The target is the molybdopterin synthase sulfur carrier subunit from Eubacteriales.

Target sequence: MTVKFFAYLREKDFAGTKELTCPPAPTVRALGEALCERFGPKFRAEFFSPTGAELGEKIIVMVNGRRVEFLSGLDTPLKDSDTVQIFPVVAGG

Starting nanobody sequence: EVQLVESGGGLVQPGRSLTLSCAASGFPIEDNESGWYRQAPGKQRELVAAIMGERTDYADSVKGRFTISRDNAKNSIYLQMNSLRPEDTALYYCALEIADTDGDYQVWVRYWGQGTQVTVSS

The predicted pose of the binder on its target:
């Protein structure tokens, strides 16, 4: 499974890379937990809401170019062939 | 300056229809993701429908009842809401999401309108 990171998520305090090949995870939630364990608390603060129940409000997660909000959110099933893209979101103006 | 102005909300009876409009200025909506979000009292804001290029996507709760469309000449997006239900009661927001590709960086910039209230009640 391929995970791609964009913008400041590529920096050492977060993922430290543009792309990572991960072992398969069954869902976006499971992938997120594995990434947080690998990268630490700064990454976790971006990826999950403070309660951990939802995605962080400052990111967009796509599976094969489609936003997870139009799939099953954190419960979106993943396959080994999938590409997950994680983008930061900033407020305009 | 990017601005989004929603209109078309109101009080309607269940089963009726409304059309929401969102006029964008300061940036073209063509080739960017535009969408409608809604927020019911006490709930988080949720993405309802999105349009990018020729592709449209809908939340399961509105699929088959709501239709998003775009008019590039008027720089506007619309939400046709048919068969309205009390559960559709919410403040509806237009959003424009722009991929900012400065160099090899890509970050999304999101702009919001002020919202337009839709109330579905007997």

Every structure and outcome here is predicted by a model rather than measured.

## Step 1: Position 108

The predicted binding verdict for W108→E, in the binder's CDR3: worsened. The tryptophan rests against the target's I60, M62, F87 and V89, while its backbone hydrogen-bonds with P88 and V90. With glutamate we get no reliable pose, but a charge plausibly suits this oily patch poorly. The starting design remains our reference, the best so far.

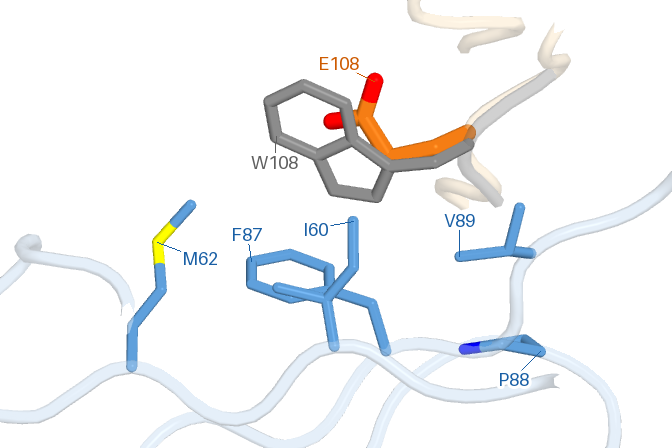
W108→E beside target I60, M62, F87 and V89, with the old side chain gray, the new one orange and target residues blue. Only one of the repeated predictions is pictured each time, with dashes for its possible hydrogen bonds; the discussion ignores those that don't recur across predictions.

## Step 2: Position 108 again

Consider W108→I. Relative to the reference, predicted affinity rises sharply. Isoleucine gives up target M62 but keeps the other hydrophobic partners and the backbone bonds, and binder D104 gains a salt bridge to target R10. Perhaps the smaller side chain lets this version of the loop settle better. We carry it forward.

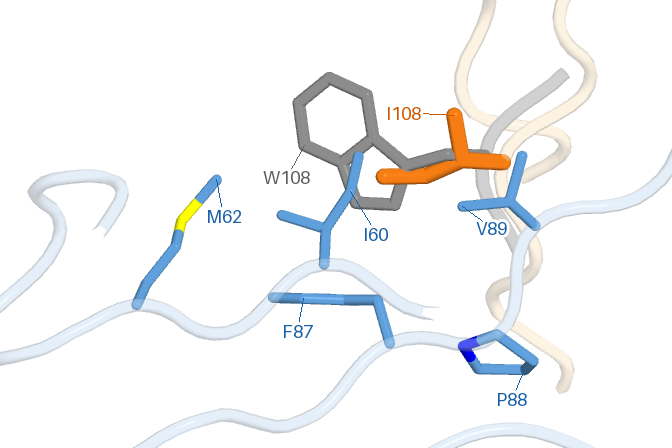
W108→I beside target I60, M62, F87 and V89.

## Step 3: Position 105

Looking at Y105→N in CDR3, the computed verdict is favorable. Tyrosine simply leans on target A7. Asparagine hydrogen-bonds to that residue's backbone and lies against target R10, while binder V107 now touches A7. A short amide seems well suited to this exposed backbone. This becomes the reference.

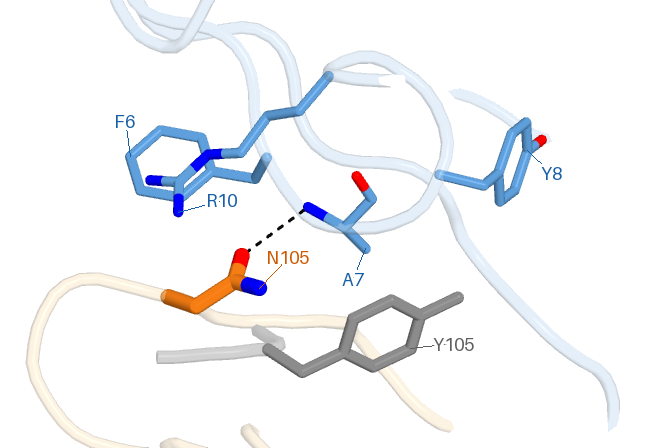
Y105→N beside target F6, A7, Y8 and R10.

## Step 4: CDR2 and position 108

If we give the binder R55→Y/Y58→L/A59→F/I108→Y, it is expected to bind far worse. In CDR2, Y55 removes a positive charge near target R66 and reaches F70, while positions 58 and 59 lose only glancing contacts. Y108 trades target V89 for M62, and binder N105 loses its hold on A7 and R10. That disturbance may matter, but we cannot blame any single mutation.

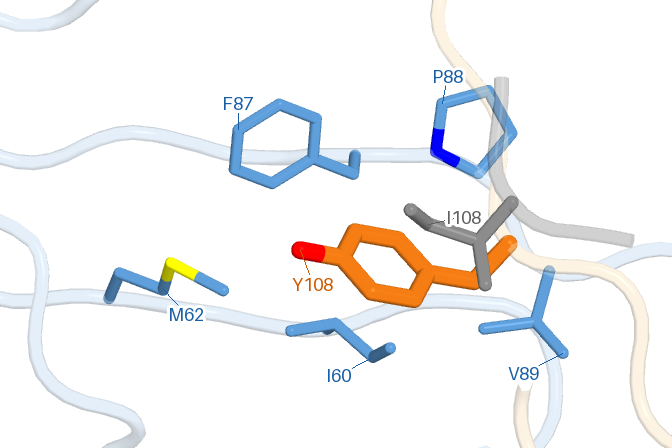
I108→Y beside target I60, M62, F87 and V89.

## Step 5: CDR1 and CDR3

The predicted verdict for I29→L/D100→V/V107→W/I108→W: binding improves. Binder positions 29 and 100 make no lasting contact before or after. W107 keeps target A7 and P88 but releases V90, W108 regains M62, and binder Q106 picks up target F6.

Notice that tryptophan returns to 108, where isoleucine did much better in step 2. Its neighbors may change the preference, or the other mutations may outweigh a cost. All four pass into the new reference.

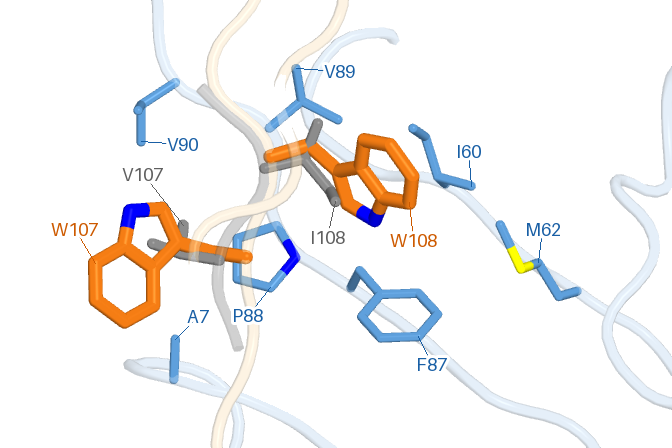
V107→W/I108→W beside target A7, I60, M62, F87 and P88.

## Step 6: Position 110

Now consider R110→W in CDR3. Predicted affinity falls steeply. Although arginine sits near the target's like-charged R67, it hydrogen-bonds to the backbone of E57, touches V89 and pairs its own backbone with V90 and G92. The tryptophan variant cannot be placed with confidence, so excess bulk is only a guess.

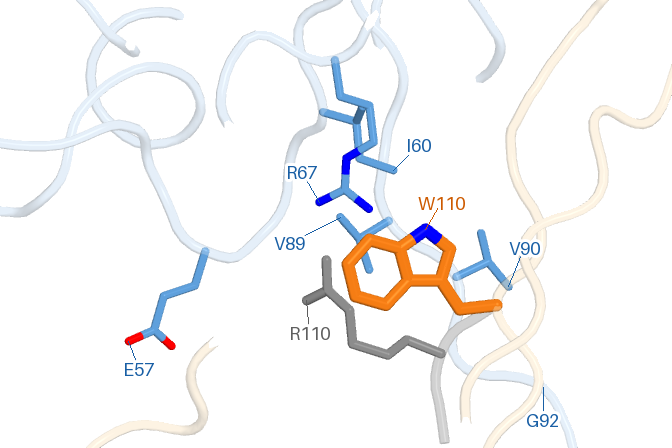
R110→W beside target E57, R67, V89 and G92.

## Step 7: Position 105 again

Looking at N105→Y, the modelled verdict is unfavorable. Tyrosine only grazes target A7, giving up the hydrogen bond there and the contact with R10. This mirrors step 3 and supports the idea that the amide's bond matters.

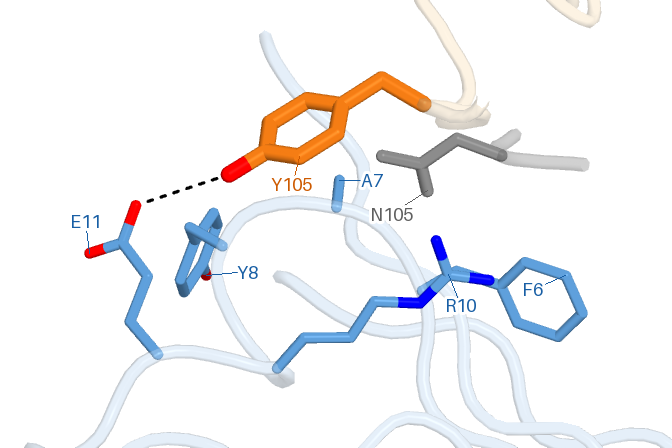
N105→Y beside target A7, Y8, R10 and E11.

## Step 8: An amide at 110

Give the binder R110→Q, and it is predicted to bind worse. Glutamine preserves the backbone pairing and the contact with target V89, but loses the bond to E57. Arginine's reach appears to be worth more than any relief from repulsion by target R67.

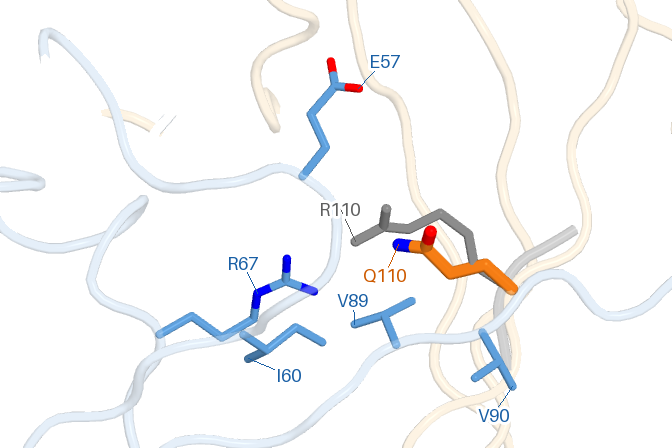
R110→Q beside target E57, R67 and V89.

## Step 9: CDR2 and CDR3

The computed verdict for D57→I/N105→V/V109→K/R110→K: binding is much worse. In the reference, D57 forms a salt bridge with target R66 and touches F70, V109 rests on V90, and N105 and R110 bond to the target's backbone. The mutations put all of these at risk, but without a trustworthy pose we cannot say which are lost.

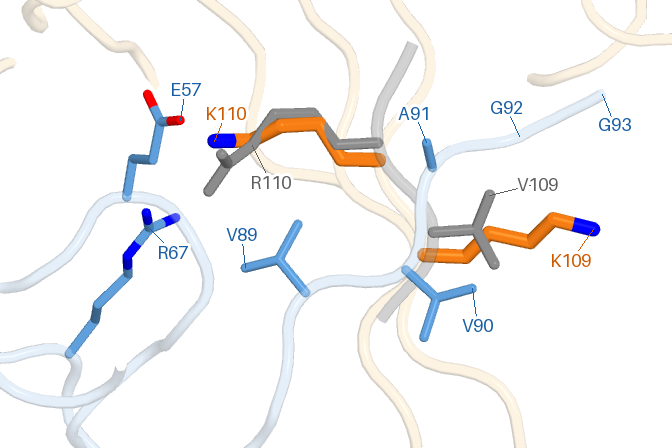
V109→K/R110→K beside target E57, R67, V89 and V90.

## Step 10: Position 106

Consider Q106→Y in CDR3. Modelled affinity drops far below the reference. Both side chains lie against the target's F6 and F87, so the contacts do not explain the result. Aromatic neighbors are no guarantee that another ring will help.

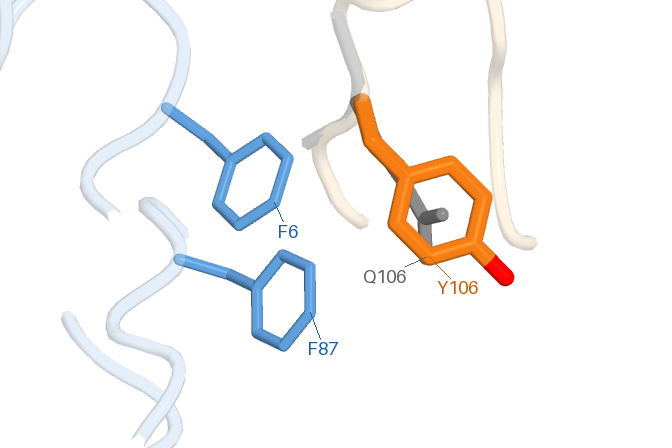
Q106→Y beside target F6 and F87.

## Step 11: Position 50

Turning to A50→Y in CDR2, the predicted verdict is unfavorable. Tyrosine keeps alanine's contact with target F70 and adds a hydrogen bond to R67, yet binder Q106 loses target F6. The larger ring may shift the binder enough to cost more than the new bond earns.

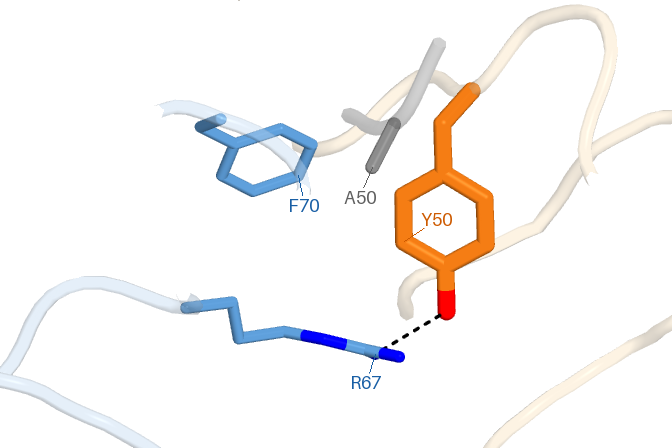
A50→Y beside target R67 and F70.

## Step 12: Phenylalanine at 110

If the binder receives R110→F, weaker binding is expected. Phenylalanine retains the backbone pairing and target V89, and also reaches I60. Its ring cannot hydrogen-bond to E57, however, and the extra packing apparently fails to compensate.

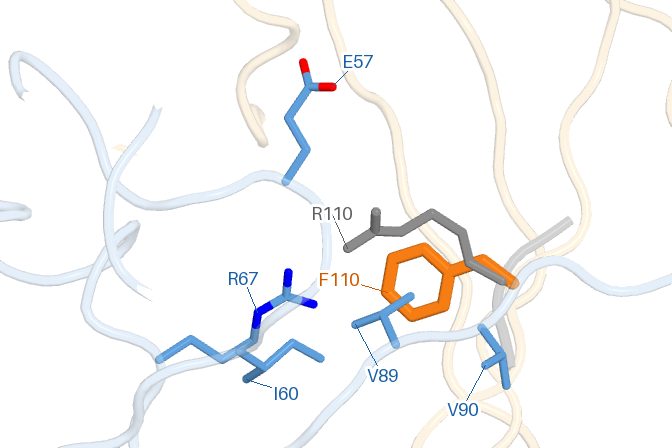
R110→F beside target E57, I60, R67 and V89.

## Step 13: Position 104

The modelled binding verdict for D104→I in CDR3: worsened. The backbone hydrogen bond to target R10 survives, and binder N105 gains packing against A7, but the salt bridges to the target's R10 and K18 disappear. Those basic residues seem to favor an acidic partner.

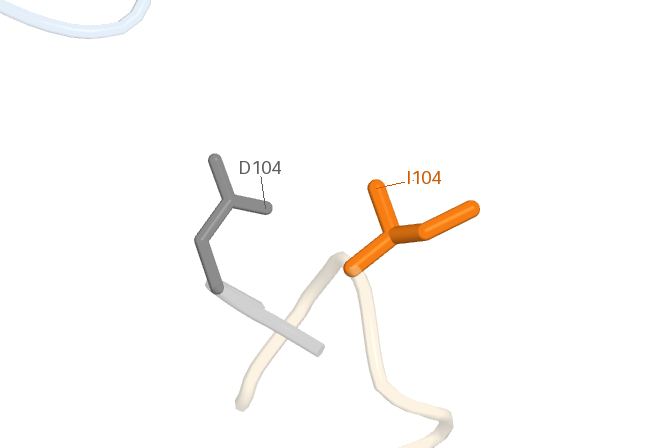
D104→I, with the old binder laid onto the new pose and no target residue near enough to draw.

## Step 14: Position 107

Take W107→P. Predicted affinity is greatly lowered. Proline still touches target A7 and P88, and adds V90. Nearby, though, binder D104 loses its salt bridges and N105 its bond to A7. Proline's constrained backbone may pull these polar residues out of line.

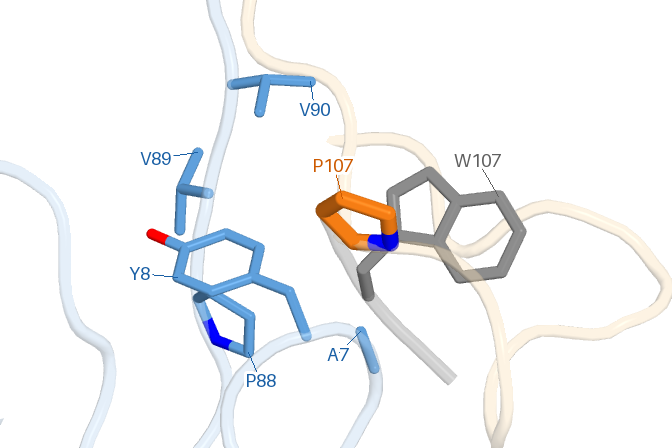
W107→P beside target A7, P88 and V90.

## Step 15: Position 33 and CDR3

Looking at E33→T/Q106→P/W108→I/V109→L, the computed verdict is strongly unfavorable. In CDR1, T33 gives up the salt bridge to target R67. P106 keeps its packing partners, I108 lacks target M62 and F87, and L109 moves from V90 to G92. The binder also loses the links from L47 to target R67, D104 to K18 and R110 to E57. No single cause can be separated out.

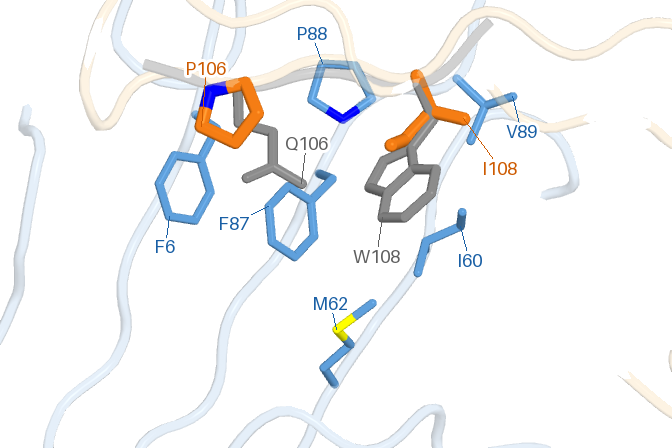
Q106→P/W108→I beside target F6, I60, M62 and F87.

## Step 16: Position 111

Given Y111→P in CDR3, the binder is predicted to bind far worse. Tyrosine lies on target G92, whereas proline just brushes G93. Although binder W107 gains target V90, V109 loses it, and R110 loses its bonds to E57 and V90. Proline probably distorts the paired backbone next door.

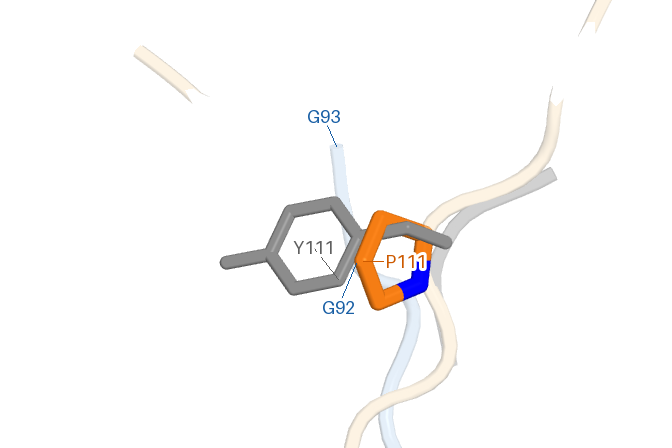
Y111→P beside target G92 and G93.

## Step 17: Position 32 and CDR3

The predicted verdict for N32→Y/N105→Y/W108→I/V109→L: binding is much weaker. Binder position 32 makes no stable contact either way. Y105 touches target A7 without the hydrogen bond, I108 loses M62 and F87, and binder R110 releases E57. Added packing on target V90, G92 and G93 apparently cannot offset this, though each mutation's share is unknown.

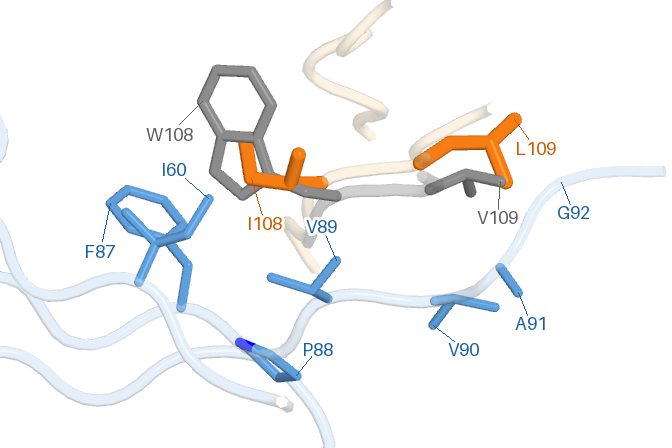
W108→I/V109→L beside target I60, F87, V89, V90 and G92.

## What the predictions favor

The best design is the reference from step 5, predicted to bind far better than the start. Its net mutations are I29→L/D100→V/Y105→N/V107→W.

Final sequence: EVQLVESGGGLVQPGRSLTLSCAASGFPLEDNESGWYRQAPGKQRELVAAIMGERTDYADSVKGRFTISRDNAKNSIYLQMNSLRPEDTALYYCALEIAVTDGDNQWWVRYWGQGTQVTVSS

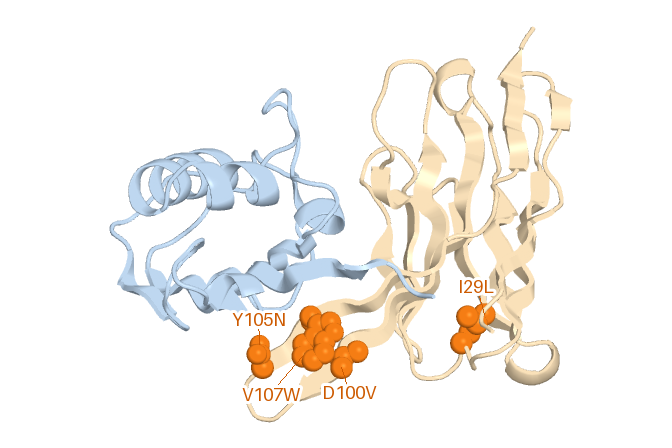
The final complex, with the target pale blue, the binder pale orange and side chains that differ from the start as orange spheres.

So what does this target want? The predictions favor a CDR3 whose backbone, at 108 and 110, pairs with target P88, V90 and G92. Binder position 108 does best with a hydrophobic side chain, isoleucine or tryptophan, perhaps depending on its neighbors. Single mutations support aspartate at 104 for the target's R10 and K18, asparagine at 105 for A7, glutamine over tyrosine at 106, and arginine at 110 for E57.

Around that core, the best design meets target R66 and R67 with acidic E33, D57 and E97, and covers target F70 with L47 and a small A50, though only position 50 among these is tested alone. The predictions argue against glutamate at 108, proline at 107 or 111, tyrosine at 50, 105 or 106, and trading the polar contacts of 104 and 110 for hydrophobic bulk.